Scientist: The target is ribosomal RNA large subunit methyltransferase H from Streptococcus pyogenes serotype M3: MKVKLICVGKLKERYLKDGISEYQKRLSRFCQFEMIELTDERTPDKASFADNQLIMSKEAQRIHKKIGERDFVIALAIEGKQFPSETFSELISGVTVKGYSTITFIIGGSLGLDSIIKKRANMLMSFGLLTLPHQLMRLVLTEQIYRAFMITKGSPYHK

The starting binder is this nanobody: QVQLQESGGGLVQAGGSLRLSCAASGRTSSLRLMGWFRQAPGKEREFVTAILVRVDLSNYADSVKGRFTISRDNAKNTAYLQMNSLKPEDTAVYYCAGLRSVKKMTTGTVNYWGQGTQVTVSS

Backbone model:
């Protein structure tokens, strides 16, 4: 199974880089994990609604180029479904059962995801109603993907 | 352990619709997948559709995509198969199937079978 994580923007904090790197190392035993980091667009100081829509559209075009035609796409969005870790583990396993070989997660930029990406997604997922920095969401998601494999394996890592 | 009981079969004209129900009882918390198979006279039992109980994620045989929809009422431990735009080739005994683990639903992996309900589609 291949797991892709498409992210908009660069990691800037060392603690996030180190944390994500640790979980990527652990994940390599269970799947082909790939993090794809895309350039974000500069947001003008006085961005209009139209400016924001153009920024989101440009980011969406870059994201779309990295999505495989046969990928099962999970986009992170506040309106998405929330899952307990056990249920998220069943989702990851179930995607394989349904014949997908690649799961692609998408975390958008600071303005969120363009609707065209949400329409392409097979599922929208949420970590809840709290606003989190997108770079911290990468770490949390990477850890939850690792936890999902540990649940399937029956590891004491998950209690 | 788990008992599956189908209902809702019958005779319907081509182009018509029918809704099947599968009620699960017993240790229903053990079910991870529910689904439907069908068997036409003289043919092998074939996969129609399955749903992951906890995630509401489903898949369909190519022959029924766009016409059939599986759903589930978790409070009633019941799966439903909405069959639209029925064709004479959909005529079969329809079997509810249950699986205790997340793996491909095949006749060899299914843990629990219902008794079957007849669906007949007249031309």
């Amino acid at each position: 199974m291949k797991v892709k994580l498409i992210c908009v923007g660069k990691l800037k904090e060392r603690y996030l880089k180190d944390g994500i790197s640790e979980y990527q190392k652990r994940l390599s035993r269970f799947c082909q994990f790939e993090m794809i980091e895309l350039t974000d667009e500069r947001t003008p100081d006085k961005a209009s609604f139209a400016d924001n829509q153009l920024i989101m559209s440009k980011e969406a075009q870059r994201i779309h180029k990295k999505i495989g035609e046969r990928d099962f796409v999970i986009a992170l969005a506040i309106e998405g479904k929330q899952f307990p870790s056990e249920t998220f583990s069943e989702l990851i396993s179930g995607v394989t059962v349904k014949g997908y070989s690649t799961i692609t997660f998408i975390i958008g930029g600071s303005l969120g995801l363009d609707s065209i990406i949400k329409k392409r997604a097979n599922m929208l997922m949420s970590f809840g109603l709290l606003t989190l920095p997108h770079q911290l969401m990468r770490l949390v998601l990477t850890e939850q993907i690792y936890r999902a494999f540990m649940i399937t394996k029956g590891s004491p890592y998950h209690k | 352990q788990v008992q599956l009981q189908e209902s809702g079969g019958g005779l319907v004209q081509a182009g018509g619709s029918l809704r099947l129900s599968c009620a699960a009882s017993g240790r229903t918390s053990s079910l991870r997948l529910m689904g439907w198979f069908r068997q036409a006279p003289g043919k092998e039992r074939e996969f129609v559709t399955a749903i992951l109980v906890r995630v509401d994620l489903s898949n369909y045989a190519d022959s029924v995509k766009g016409r059939f929809t599986i759903s589930r009422d978790n409070a009633k431990n019941t799966a439903y198969l909405q069959m639209n735009s029925l064709k004479p080739e959909d005529t079969a005994v329809y079997y509810c199937a249950g699986l205790r683990s997340v793996k491909k639903m095949t006749t060899g992996t299914v843990n629990y079978w219902g008794q079957g309900t007849q669906v007949t589609v007249s031309s």

Colleague: Every structure and effect on binding here is computed by a model, so each is a plausible estimate rather than a measurement.

Scientist: With each chain numbered sequentially, the first swap is Arg54→Ile in the binder's CDR2. The arginine forms a salt bridge with target Glu90. What happens?

Colleague: The variant is predicted to bind far worse, and the model cannot place it reliably. Isoleucine is short and uncharged, so the likely cause is the lost charge pairing with Glu90, which sits on a target helix. The starting design remains the template, the best design so far and the basis for the next step.

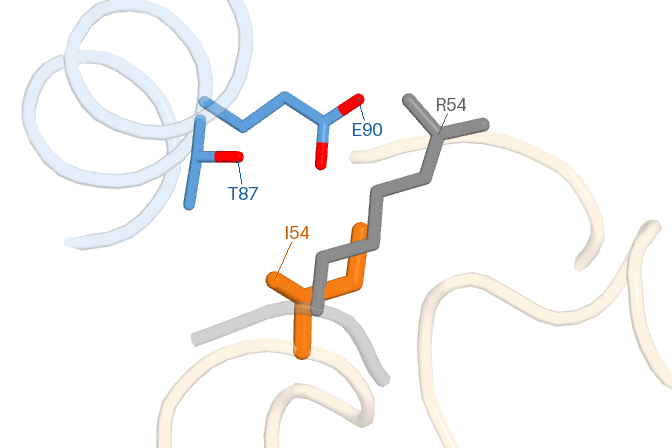
Arg54→Ile near target Thr87 and Glu90, with the old side chain in gray, the new one in orange and target residues in blue. Each close-up shows one of several predicted models, with close polar atoms joined by dashes; the text follows the consensus of the predictions, so the two can differ.

Scientist: Binder Arg32, in CDR1, also makes a salt bridge with target Glu90. How does Arg32→Tyr fare?

Colleague: It ranks much worse, and the template stays. No dependable binding arrangement emerges. Tyrosine can donate a hydrogen bond, but that is probably a poor substitute for a positive charge beside the glutamate.

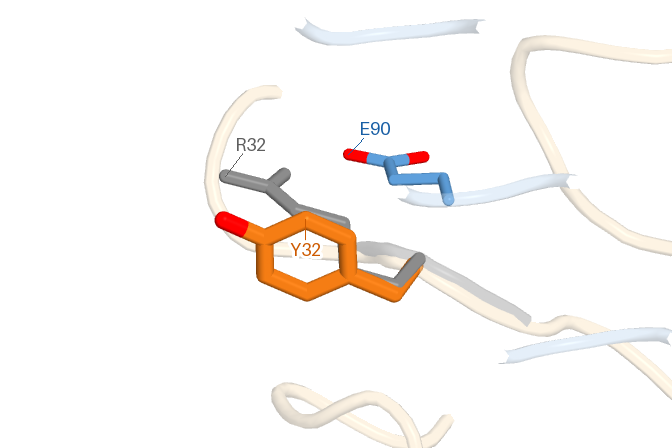
Arg32→Tyr laid onto the template's pose, beside target Glu90.

Scientist: In CDR3, Val102 rests against target Glu90 and Ser93. What about Val102→Trp?

Colleague: That swap is predicted to destabilize the complex severely, so valine stays. The binder's position becomes uncertain, perhaps because the large indole ring cannot fit where a small side chain meets the helix.

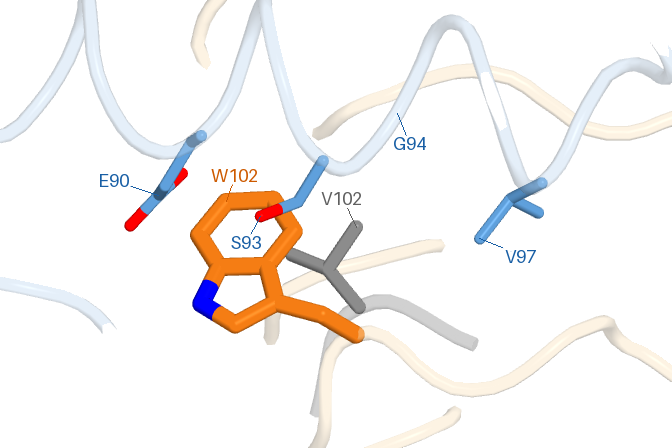
Val102→Trp laid onto the template's pose, with target Glu90, Ser93, Gly94 and Val97.

Scientist: Leu52 in CDR2 lies against target Gly94. What does Leu52→Val do?

Colleague: It is predicted to boost binding, and this variant becomes the template. Val52 only grazes target Glu90 and Gly94, while binder Leu57 gains contact with Gly94. Glycine has no side chain and lets a partner come close to the helix backbone, so shortening residue 52 may give Leu57 room to settle there.

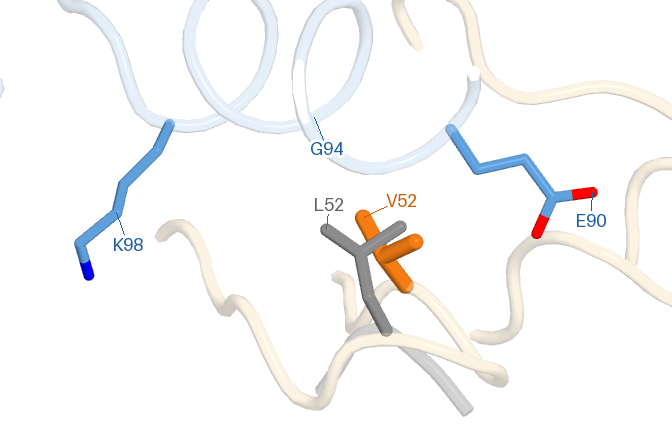
Leu52→Val with target Glu90, Gly94 and Lys98.

Scientist: That Leu57 now touches target Phe72, Gly94 and Val95. How does Leu57→Val turn out?

Colleague: By the model, the variant is far less likely to bind, so leucine is retained. There is no trustworthy pose to inspect. Valine is still hydrophobic, but it probably lacks the reach to cover the nonpolar patch between Phe72 on a strand and Val95 on the helix.

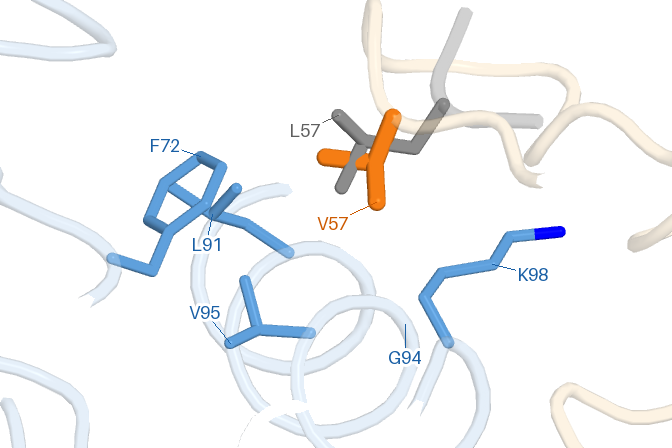
Leu57→Val with target Phe72, Leu91, Gly94, Val95 and Lys98.

Scientist: Back at binder Val102, against target Glu90 and Ser93, what comes of Val102→Ile?

Colleague: It ranks far below the template and is set aside. Isoleucine meets the same target residues, so the contacts do not explain the drop. One possibility is that even an extra carbon disturbs a close fit.

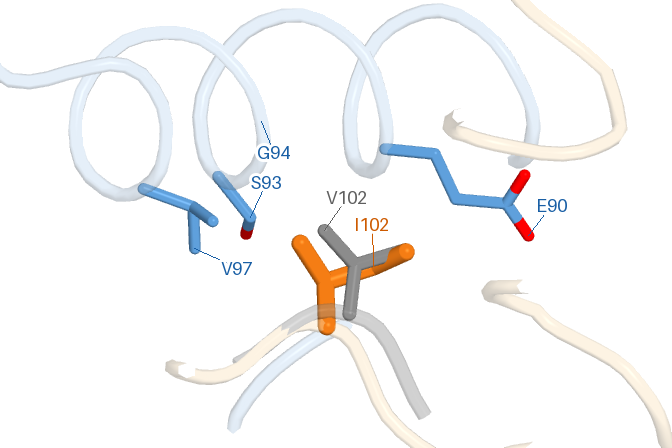
Val102→Ile with target Glu90, Ser93, Gly94 and Val97.

Scientist: Asp56 in CDR2 has no consistent contact with the target. What is the effect of Asp56→Gly?

Colleague: The swap is predicted to stabilize the complex, and it joins Val52 in the template. Glycine makes no lasting contact either, so any explanation is indirect. It allows backbone angles that other residues disfavor, which might help the loop position its neighbors, Val55 and Leu57. Removing a negative charge could also matter.

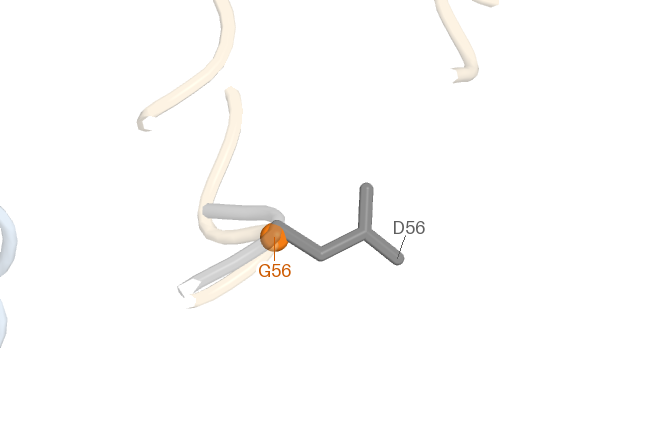
Asp56→Gly, with no target residue close enough to be drawn.

Scientist: Thr107 in CDR3 also lacks a regular partner on the target. And Thr107→Val?

Colleague: The ranking is about the same, and the template keeps threonine. Valine finds no partner either. Trading a hydroxyl for a methyl presumably matters little where neither engages the target.

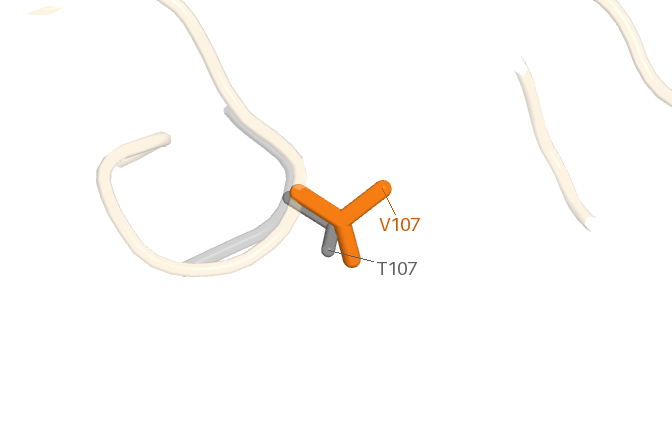
Thr107→Val, with no target residue near enough to show.

Scientist: Ser58 in CDR2 has a backbone hydrogen bond to target Lys98. What follows from Ser58→Asp?

Colleague: Predicted binding is essentially unchanged, so serine stays. Aspartate preserves the backbone bond and adds a salt bridge to Lys98. The cost of drawing charged groups out of water may cancel what their pairing gains.

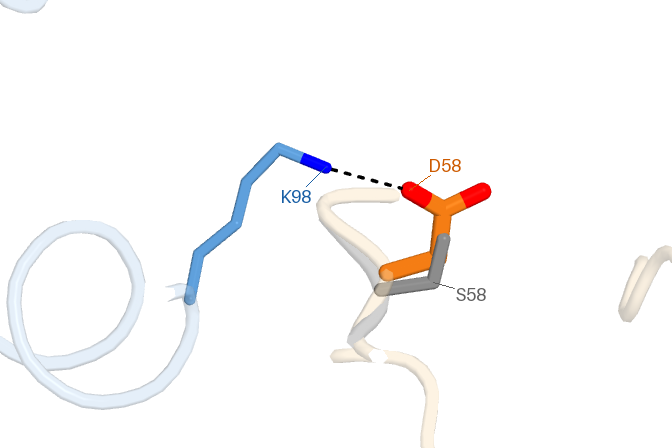
Ser58→Asp beside target Lys98.

Scientist: The next step is Leu33→Met in CDR1, where the leucine makes no persistent target contact. How does it compare?

Colleague: This variant is predicted to bind better, so the template now carries Met33 along with Val52 and Gly56. Methionine just brushes target Val97. Its longer, flexible side chain may reach that nonpolar surface more easily, though so light a touch may not be the whole explanation.

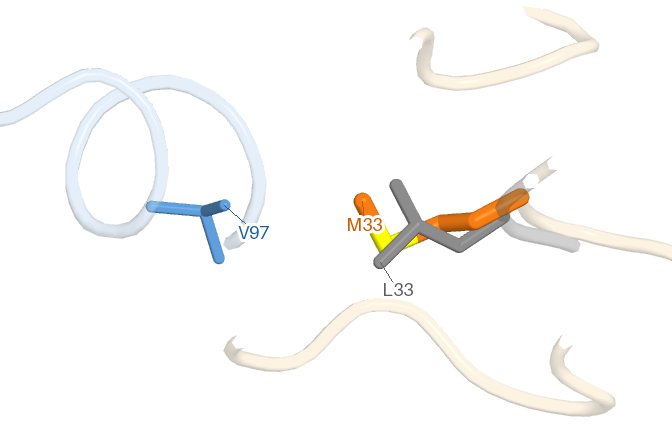
Leu33→Met near target Val97.

Scientist: Lys104 in CDR3 makes glancing contact with the same Val97. What does the model make of Lys104→Phe?

Colleague: It ranks about level with the template and is not carried forward. The ring lies against target Thr96 and Val97, and binder Asn59 gains a hydrogen bond to the backbone of Val97. Why these additions bring no benefit is unclear from the contacts.

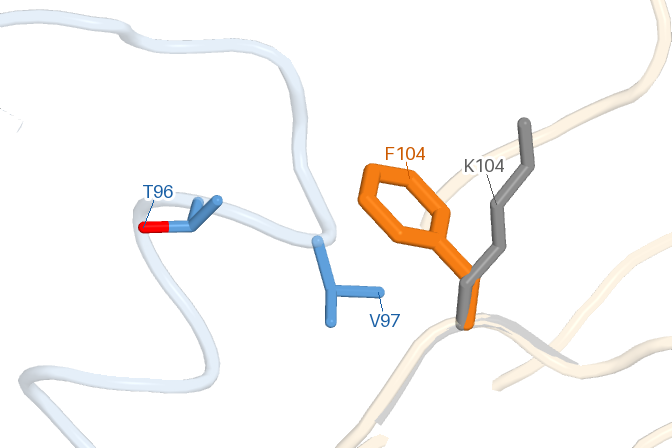
Lys104→Phe with target Thr96 and Val97.

Scientist: Binder Val102 still sits on target Glu90 and Ser93. What happens with Val102→Thr?

Colleague: Binding is predicted to diminish sharply, and the template is unchanged. The model finds no convincing placement for the variant. Threonine has nearly the shape of valine, with a hydroxyl replacing a methyl, which suggests that this spot needs nonpolar character as well as the proper size.

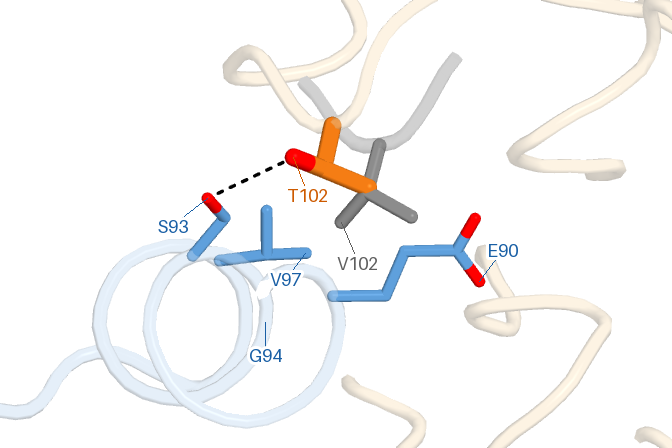
Val102→Thr with target Glu90, Ser93, Gly94 and Val97.

Scientist: What about Arg32→Phe, at the CDR1 arginine that pairs with target Glu90?

Colleague: It ranks far worse, so arginine stays. The ring contacts target Glu90, Ser93 and Val97, but the salt bridge is gone and binder Val102 loses its packing against Glu90. The new surface apparently cannot make up for the missing charge and the disturbed neighbor.

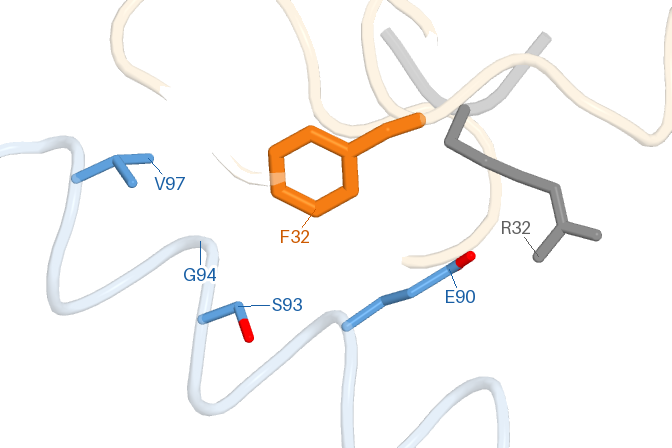
Arg32→Phe with target Glu90, Ser93, Gly94 and Val97.

Scientist: Val102→Ile comes up again, now with Gly56 and Met33 in the template. The valine still touches target Glu90 and Ser93. What is the result here?

Colleague: The variant is predicted to bind worse and is dropped, though the loss is smaller than before. Isoleucine again keeps both partners, leaving the cause unresolved. A setback in both backgrounds supports the idea of a snug space suited to valine.

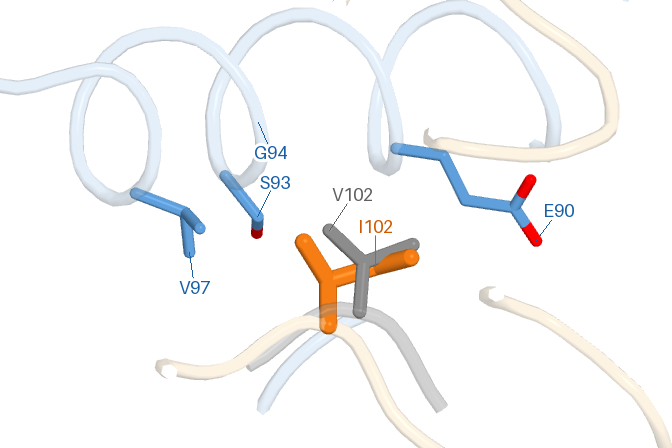
Val102→Ile alongside target Glu90, Ser93, Gly94 and Val97.

Scientist: And Arg32→Asn, again starting from the salt bridge to target Glu90?

Colleague: The model makes it less likely to bind, so the template holds. Asparagine only skims Glu90, and is probably too short, as well as uncharged, to replace arginine. It costs less than the aromatic swaps did, perhaps because it adds no bulky ring.

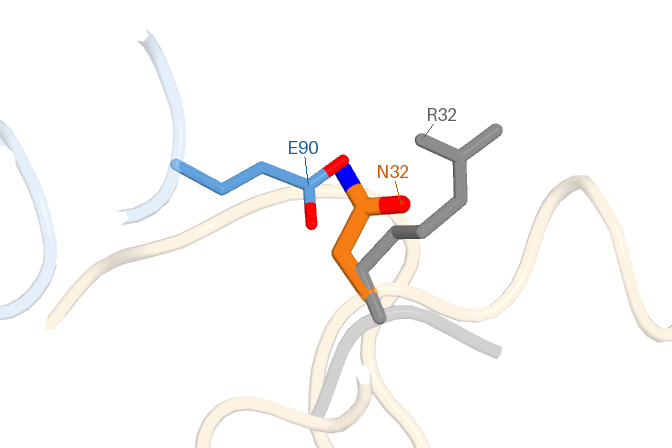
Arg32→Asn beside target Glu90.

Scientist: How does Val102→His do, in place of the valine that meets target Glu90 and Ser93?

Colleague: It is predicted to destabilize the complex greatly, and valine is kept. No reliable pose results. Histidine is both larger and more polar, so it may combine the drawbacks suggested by the other swaps here.

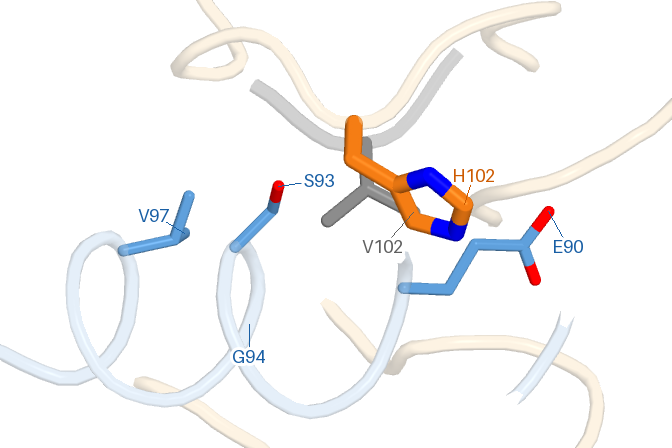
Val102→His laid onto the template's pose, with target Glu90, Ser93, Gly94 and Val97.

Scientist: In the current template, Asn59 of CDR2 lightly touches target Val97 and Lys98. What does Asn59→Tyr change?

Colleague: The ranking hardly moves, and asparagine remains. Tyrosine lies more fully against both residues, but extra coverage of this part of the helix seems to offer little.

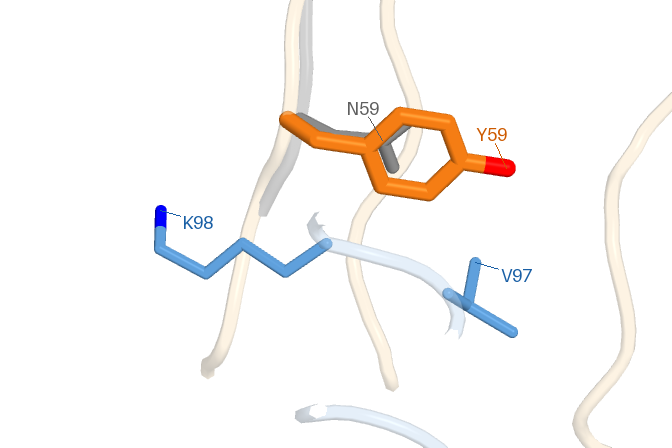
Asn59→Tyr with target Val97 and Lys98.

Scientist: Which design comes out best overall?

Colleague: The one carrying Leu33→Met/Leu52→Val/Asp56→Gly. It ranks far better than the start, and the model is confident in its interface. Its sequence is: QVQLQESGGGLVQAGGSLRLSCAASGRTSSLRMMGWFRQAPGKEREFVTAIVVRVGLSNYADSVKGRFTISRDNAKNTAYLQMNSLKPEDTAVYYCAGLRSVKKMTTGTVNYWGQGTQVTVSS

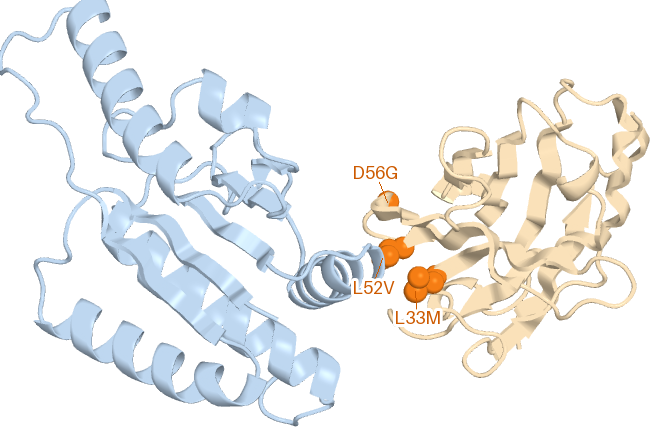
The whole final complex, with the target in pale blue, the binder in pale orange and the side chains that differ from the start as orange spheres.

Scientist: So what does this target want from a binder?

Colleague: The predictions favor positive charge around target Glu90, supplied by binder Arg32 and Arg54. Every uncharged replacement tried at either position ranks worse. Nearby, they favor a small nonpolar side chain at binder position 102, where valine rests on target Glu90 and Ser93.

CDR2 supplies a hydrophobic surface. Its Leu57 spans target Phe72, Leu91, Gly94, Val95 and Lys98, and appears to need its full length. Binder Val55 lies on target Glu90 and Leu91, though no swap tests it, and binder Ser58 has a backbone hydrogen bond to target Lys98.

Around this core, the model prefers modest adjustments to the binder: a shorter valine at 52, glycine at 56 and a flexible methionine at 33. Added contacts from positions 58, 59 or 104 leave predicted binding about the same. The changes it disfavors are removing either arginine, shortening Leu57, and making position 102 larger or more polar.